The target was UPF0102 protein SAMN05421880_10498 from Pseudomonadota, or possibly one domain of it.

Target sequence: MKGSDAEHLAAQFLQRQHLILIEKNYRCRFGEIDLIMRDDTVLVFVEVRMRSNNSFGGAAASITTTKQGKLIRAARHYLIQLNVVPACRFDVVLLTGTHNPEIRWIKNAFGE

The binder was an antibody Fv, with this starting sequence: VH: QITLKESGPTLVKPTQTLTLTCTVSGFSLTSTEVHWIRQPPGKALEWLGVILSDGKKEYNAAFMSRLTITKDNSKNQVVLTMNNMDPVDTATYYCARDDEDIGIIVYWGQGTLVTVSS VL: DIQMTQSPSSLSASVGDRVTITCKASQDISKELAWYQQKPGKAPKLLIYDASKRQTGVPDRFSGSGYGTDFTFTISSLQPEDIATYFCQQNYSFSMTFGQGTKLEIK

In silico complex, binder last:
Amino acid sequence: MKGSDAEHLAAQFLQRQHLILIEKNYRCRFGEIDLIMRDDTVLVFVEVRMRSNNSFGGAAASITTTKQGKLIRAARHYLIQLNVVPACRFDVVLLTGTHNPEIRWIKNAFGE
Amino acid sequence: QITLKESGPTLVKPTQTLTLTCTVSGFSLTSTEVHWIRQPPGKALEWLGVILSDGKKEYNAAFMSRLTITKDNSKNQVVLTMNNMDPVDTATYYCARDDEDIGIIVYWGQGTLVTVSS
Amino acid sequence: DIQMTQSPSSLSASVGDRVTITCKASQDISKELAWYQQKPGKAPKLLIYDASKRQTGVPDRFSGSGYGTDFTFTISSLQPEDIATYFCQQNYSFSMTFGQGTKLEIK
């Protein structure tokens, strides 16, 4: 299972949690945002991560400070084009396993 | 080893079009962004624009009416085209790319000085 | 655009001196600031990113600090090979901007 499949599964999962899909694979010079979702009035920027097994479970949601910075900058670039800037957050969706993956949703995985 | 090298004319007359080519090695243009940045003599660096791995472009608003960045992935080339050159456009022109891990420009070409005069 | 203003514009110091250069952003840029060294006729070399993190291979005498609008770059003990122009760059907006530079000379 590779990037586009994982993002599709993550989007479906979040839609079952009643989030609305806004956009996939937003790209700008700062990087890429995998999914942009809406949770009621809150705009949610989602990082989708994959791993083959759960052997390193304690570090599952860990995103380097460099990657966090890139995501924050990309989100800021997206927000500039909006007329009204909503409340926002960054979530992580972790898929574990290669077939029928287990999905873990981490709200507010990092900020600022 | 990652390298970038600018090539093109060193002298351009006012109103002419500048075309510079950045030839890259050690990475693929299909996975990496390339920037153009210039430095007028004795002045601060100015970011001109970037071409993304998927071919999308972002330009500095101050230059976007005169600026086009294109690339040929198979030739490892990124091309800057800048119309209606003026003496104030005299600068050293660099192509550059980010380090993937830190997200800041680390890799620069040697630069090429372009003089705009009659 | 976010304007980056450096101080001083030039500086003369002796080997072994502590050198401090400041950079002020026209708006809050969080920690999104880098410092570069540029020797005459050469492309810039990254020294510091995210305001305070040293790039790989950069000697310990180079350091940075700051958050928001006010940033400081320090050379703790100036060496002869540190003759260069130093400048900051904000990476907060998509249209990156650079300070005008501080020319460092050794007495």
């Amino acid at each position: 299972m590779k990037g586009s499949d994982a993002e599709h599964l993550a989007a479906q999962f979040l839609q079952r949690q009643h989030l609305i899909l806004i956009e996939k694979n937003y790209r700008c010079r700062f990087g890429e945002i995998d999914l942009i979702m809406r949770d009621d009035t809150v705009l949610v920027f989602v990082e989708v991560r994959m791993r083959s097994n759960n052997s390193f479970g304690g570090a599952a949601a860990s995103i380097t400070t460099t990657k966090q910075g890139k995501l924050i900058r990309a989100a800021r670039h997206y927000l500039i084009q909006l007329n009204v800037v909503p409340a926002c957050r960054f979530d992580v969706v972790l898929l574990t396993g290669t077939h029928n993956p287990e999905i873990r949703w981490i709200k507010n995985a990092f900020g600022e | 080893q990652i390298t970038l090298k600018e090539s093109g004319p060193t002298l351009v007359k006012p109103t002419q079009t500048l075309t510079l080519t950045c030839t890259v090695s050690g990475f693929s243009l299909t996975s990496t962004e390339v920037h153009w940045i210039r430095q007028p003599p004795g002045k601060a660096l100015e970011w001109l624009g970037v071409i993304l791995s998927d071919g999308k472009k972002e330009y500095n608003a101050a230059f976007m009416s005169r600026l086009t960045i294109t690339k040929d992935n198979s030739k490892n080339q990124v091309v800057l085209t800048m119309n209606n050159m003026d003496p104030v456009d005299t600068a050293t022109y660099y192509c550059a790319r980010d380090d993937e891990d830190i997200g800041i420009i680390v890799y620069w070409g040697q630069g090429t000085l372009v003089t705009v005069s009659s | 655009d976010i304007q980056m203003t450096q101080s001083p514009s030039s500086l003369s110091a002796s080997v072994g001196d502590r050198v401090t250069i400041t950079c002020k952003a026209s708006q809050d840029i969080s920690k999104e600031l880098a410092w570069y060294q540029q020797k005459p006729g050469k492309a810039p070399k990254l020294l510091i990113y995210d305001a305070s993190k040293r790039q790989t291979g950069v000697p310990d005498r180079f350091s940075g600090s700051g958050y928001g609008t006010d940033f400081t770059f320090t050379i703790s003990s100036l060496q002869p090979e540190d003759i260069a122009t130093y400048f900051c760059q904000q990476n907060y907006s998509f249209s990156m901007t650079f300070g005008q530079g501080t020319k460092l000379e050794i007495k």

Numbering is sequential along each chain and follows no antibody scheme. The site on the target was rich in basic residues. It comprised R27 and C28 on a strand, R29 and F30 in the adjoining loop, and a helical surface bearing T66, K70, R73, R76, H77, I80 and Q81. All structures and outcomes here were computed from models of the interface, not measured. Each round changed the best design so far, called the parent.

## Round 1: light-chain F94

As a result of changing F to T at light-chain position 94, predicted affinity increased. In CDR-L3, the phenylalanine had rested against target R29, F30 and H77, with a backbone hydrogen bond to R29. Threonine kept only packing with R29, but heavy-chain D98 gained a salt bridge to that arginine and heavy-chain D54 met target R27. The large ring may have hindered the heavy chain's approach. The change was carried forward.

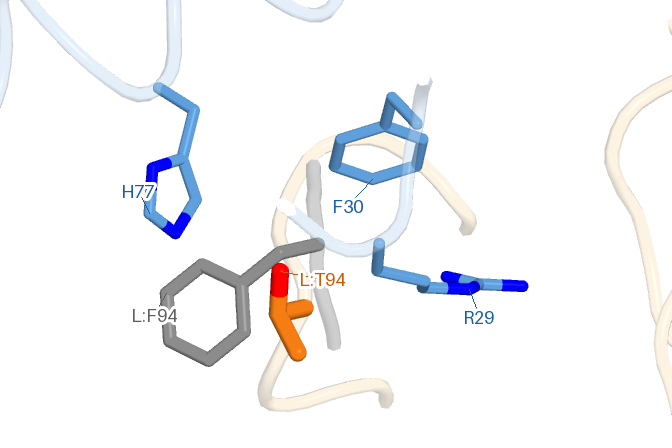
F to T at light-chain position 94, with the old side chain in gray, the new one in orange, and target R29, F30 and H77 in blue. Only one of the repeated predictions is pictured each time, with dashes for its possible hydrogen bonds; some don't hold up in repeat predictions, and the text doesn't count them.

## Round 2: heavy-chain L52

Changing L to V at heavy-chain position 52 left modelled binding about as it was. This CDR-H2 leucine had touched target C28 and R29, whereas the shorter valine reached only C28. Light-chain E32 gained contact with target R73, perhaps offsetting the loss. The parent was retained.

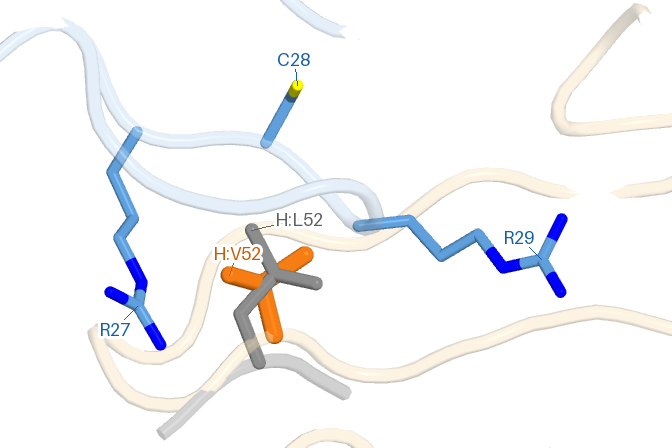
L to V at heavy-chain position 52, beside target R27, C28 and R29.

## Round 3: heavy-chain L52

Predicted binding after changing L to Y at heavy-chain position 52 was far worse than the parent's. The variant could not be placed reliably on the target, so its contacts were unknown. Tyrosine may have been too bulky for the space leucine occupied beside target C28 and R29.

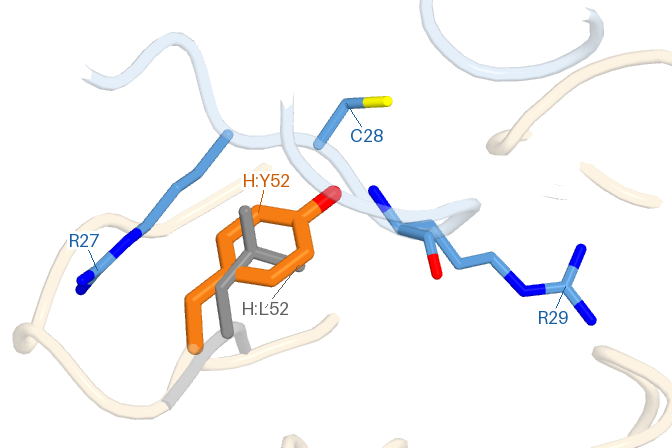
L to Y at heavy-chain position 52, with target R27, C28 and R29.

## Round 4: heavy-chain H35

The change of H to E at heavy-chain position 35 was predicted to lower affinity. The CDR-H1 histidine had lain against target R29, and glutamate formed a salt bridge with it. However, the bridges from heavy-chain D98 to R29 and from light-chain D50 to target R73 disappeared. The new charge pair seemed to come at the expense of existing ones, and histidine stayed.

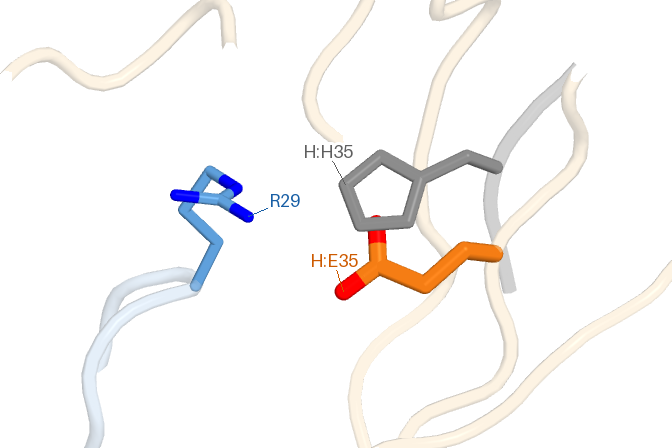
H to E at heavy-chain position 35, with target R29.

## Round 5: heavy-chain D54

With the change of D to T at heavy-chain position 54, computed affinity held about level. Both residues sat against target R27 from CDR-H2, suggesting that the negative charge was dispensable in this parent. A backbone hydrogen bond between heavy-chain I102 and target R73 was lost at little apparent cost. The parent remained unchanged.

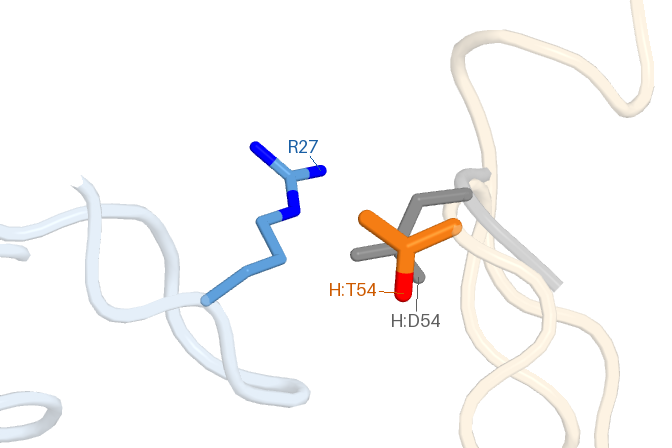
D to T at heavy-chain position 54, beside target R27.

## Round 6: heavy-chain E33

Changing E to Q at heavy-chain position 33 strengthened predicted binding. The CDR-H1 glutamate had only grazed target R29, while glutamine settled against it and hydrogen-bonded to its backbone. An amide can donate a hydrogen bond where a carboxylate cannot, which may explain the gain. Heavy-chain V50 and E58 also gained contacts with R29, although heavy-chain D98 lost its salt bridge there. This variant became the parent.

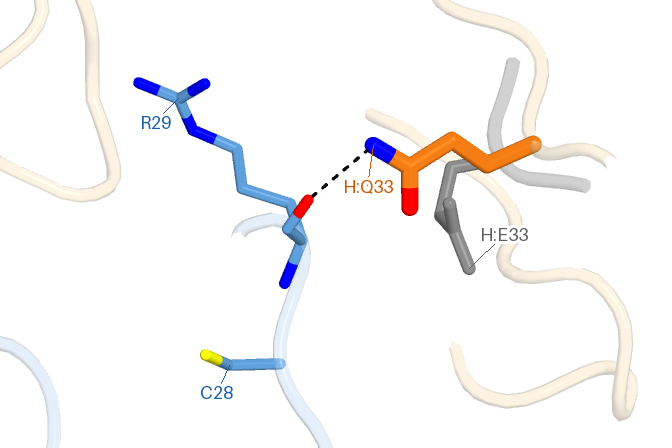
E to Q at heavy-chain position 33, with target C28 and R29.

## Round 7: heavy-chain E58

Modelled binding after changing E to F at heavy-chain position 58 was on par with the parent's. Phenylalanine preserved this CDR-H2 position's contact with target C28 but gave up the hydrogen bond to the R29 backbone. Light-chain T94 also lost its packing against target H77. The C28 contact may have mattered more than the hydrogen bond. Glutamate was kept.

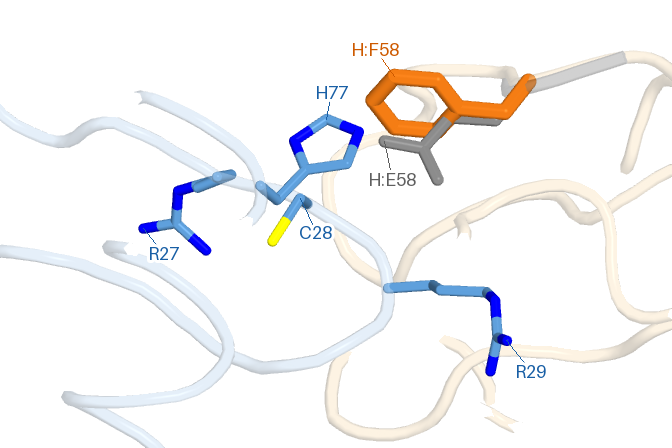
E to F at heavy-chain position 58, with target R27, C28, R29 and H77.

## Round 8: heavy-chain Q33

The change of Q to I at heavy-chain position 33 was computed to be affinity-lowering. Isoleucine still touched target R29, but its side chain could not hydrogen-bond to the backbone. Heavy-chain V50 and L52 lost contact with R29, while heavy-chain H35 and D98 regained it. This supported the inference that glutamine's amide mattered beyond the removal of a charge, and glutamine stayed.

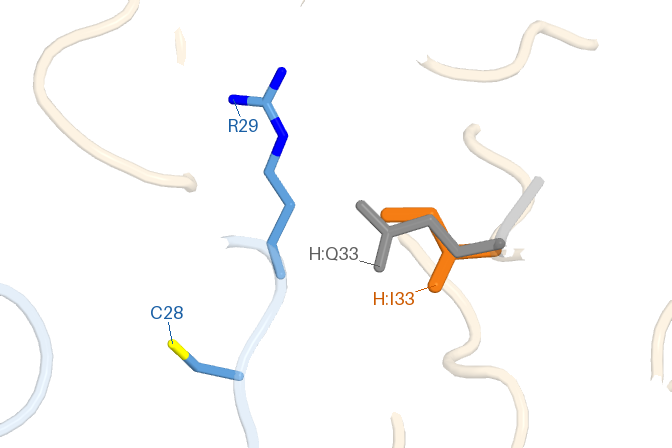
Q to I at heavy-chain position 33, beside target C28 and R29.

## Round 9: light-chain S93

As a result of changing S to G at light-chain position 93, expected affinity rose. Both residues made a backbone hydrogen bond from CDR-L3 to target R29. Nearby, light-chain N91 gained contact with target F30, while light-chain T94 lost a hydrogen bond to target H77. Glycine's conformational freedom may have let the loop fit more closely against F30. The change was carried forward.

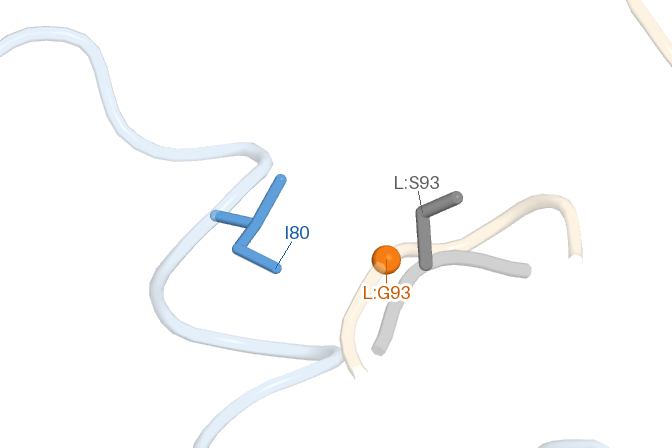
S to G at light-chain position 93, with target I80.

## Round 10: light-chain N91

Changing N to L at light-chain position 91 greatly weakened predicted binding. The CDR-L3 asparagine had hydrogen-bonded to target R29 and nestled against F30. Leucine, similar in size but nonpolar, only brushed target F30 and R73. Heavy-chain L52 also lost contact with R29, as did heavy-chain S53 and D54 with target R27, suggesting that the asparagine helped seat both chains. It was retained.

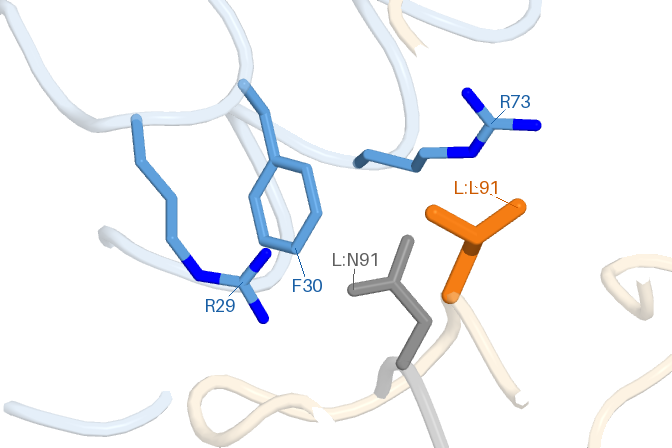
N to L at light-chain position 91, with target R29, F30 and R73.

## Round 11: heavy-chain I102

Computed binding after changing I to T at heavy-chain position 102 was better than the parent's. The position's own contacts did not explain this: the CDR-H3 isoleucine had made a backbone hydrogen bond to target R73, and threonine scarcely reached F30 or R73. The benefit may have arisen elsewhere, since heavy-chain D101 gained contact with target T66 and a backbone hydrogen bond to R73, and light-chain M96 met target R29. This variant became the parent.

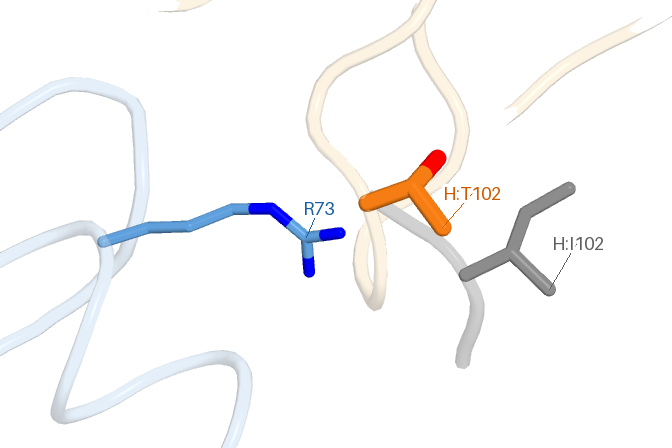
I to T at heavy-chain position 102, with target R73.

## Round 12: heavy-chain L52

The change of L to Q at heavy-chain position 52 was predicted to reduce affinity. In this parent, leucine spanned target R27, C28 and R29. Glutamine touched only C28, and heavy-chain V50 lost contact with R29. Valine had been tolerated earlier with similarly limited reach, so the position appeared to prefer a compact nonpolar side chain. Leucine stayed.

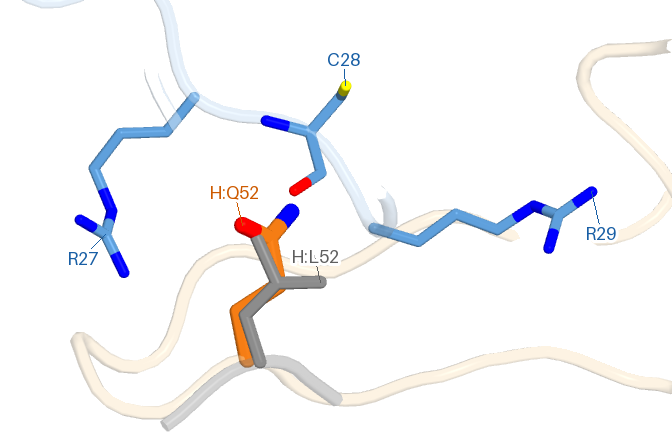
L to Q at heavy-chain position 52, beside target R27, C28 and R29.

## Round 13: light-chain N91

As a result of changing N to L at light-chain position 91, now in the parent carrying heavy-chain T102, modelled affinity decreased. Leucine again forfeited the hydrogen bond to target R29 and made only faint contact with F30. Heavy-chain D101 lost its backbone hydrogen bond to target R73, and light-chain M96 its contact with R29. The preference for asparagine thus held in both backgrounds.

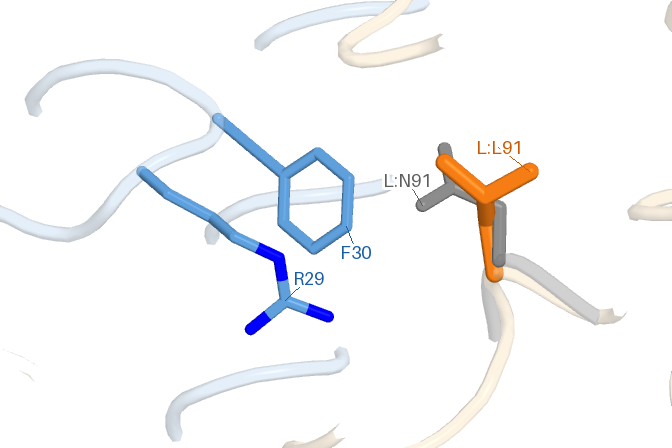
N to L at light-chain position 91, with target R29 and F30.

## Round 14: light-chain G93

Changing G to Q at light-chain position 93 weakened computed binding. The backbone hydrogen bond to target R29 survived, but light-chain N91 lost contact with target F30 and light-chain T94 regained its hydrogen bond to target H77, reversing the exchange seen in round 9. Heavy-chain S53 and D54 also lost contacts with target R27. Like serine, glutamine seemed to impose a less favorable loop shape, and glycine was kept.

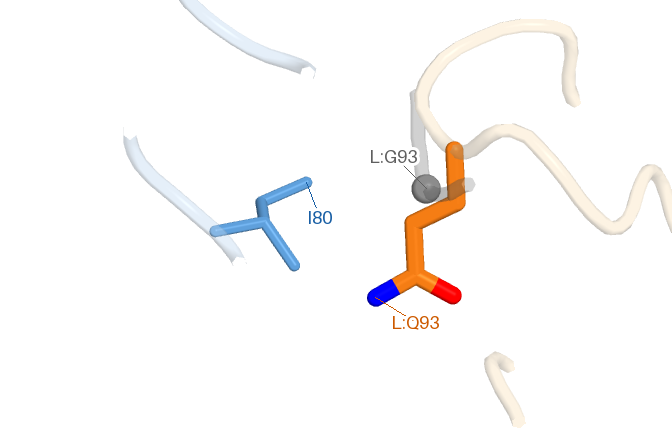
G to Q at light-chain position 93, with target I80.

## Round 15: heavy-chain Q33

Predicted binding after changing Q to D at heavy-chain position 33 was worse than the parent's. Aspartate formed a salt bridge with target R27 but abandoned glutamine's packing and hydrogen bond at target R29. Packing of heavy-chain V50 against R29 and heavy-chain D54 against R27 also disappeared. The new charge pair apparently could not replace the hold on R29, and the parent was retained.

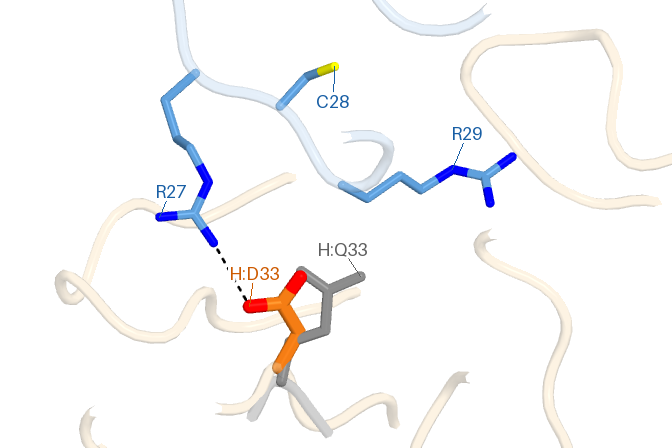
Q to D at heavy-chain position 33, with target R27, C28 and R29.

## Round 16: heavy-chain E100

The change of E to G at heavy-chain position 100 was modelled as affinity-lowering. The CDR-H3 glutamate had only skimmed target F30 and K70. Glycine made a backbone hydrogen bond to K70 and heavy-chain T102 gained packing against target R73, but heavy-chain D101 lost its backbone hydrogen bond to R73. These contacts did not clearly explain the result, though a looser loop or the loss of charge near a basic surface may have contributed. Glutamate stayed.

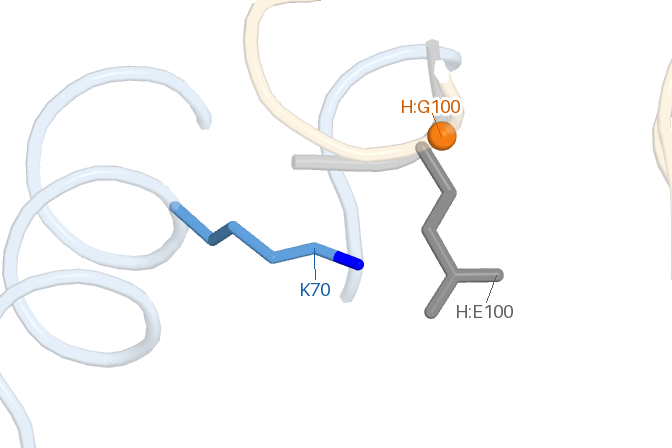
E to G at heavy-chain position 100, with target K70.

## The best design and the target's preferences

The best design came from round 11, and its predicted binding was far better than that of the start. It carried E to Q at position 33 and I to T at position 102 in the heavy chain, with S to G at position 93 and F to T at position 94 in the light chain.

Final sequence: VH: QITLKESGPTLVKPTQTLTLTCTVSGFSLTSTQVHWIRQPPGKALEWLGVILSDGKKEYNAAFMSRLTITKDNSKNQVVLTMNNMDPVDTATYYCARDDEDTGIIVYWGQGTLVTVSS VL: DIQMTQSPSSLSASVGDRVTITCKASQDISKELAWYQQKPGKAPKLLIYDASKRQTGVPDRFSGSGYGTDFTFTISSLQPEDIATYFCQQNYGTSMTFGQGTKLEIK

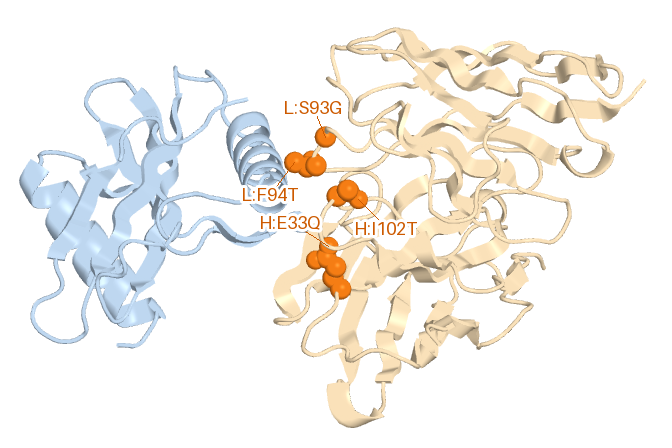
The whole final complex, with the target in pale blue, the binder in pale orange, and side chains that differ from the start as orange spheres.

The predictions favored a binder that surrounded target R29 with packing and hydrogen bonds, supplied by heavy-chain Q33, V50, L52 and E58 and light-chain N91, G93, T94 and M96. Heavy-chain S53, D54 and K56 held the neighboring target R27. On the target's helical surface, light-chain E32 formed salt bridges with R73 and R76, and light-chain D50 with R73. Light-chain Y92 and T94 and heavy-chain D101 added packing there.

The clearest predicted preferences were for neutral amides, glutamine at heavy-chain 33 and asparagine at light-chain 91, and for a modest aliphatic side chain at heavy-chain 52. The models also favored glycine at light-chain 93, threonine at light-chain 94 and heavy-chain 102, and glutamate over glycine at heavy-chain 100. Heavy-chain 54 and 58 each tolerated the one substitution tried.

The predictions most strongly disfavored tyrosine at heavy-chain 52 and leucine at light-chain 91. They also argued against adding acids simply because the site was basic: at heavy-chain 33 and 35, new salt bridges came with the loss of other contacts and weaker predicted binding.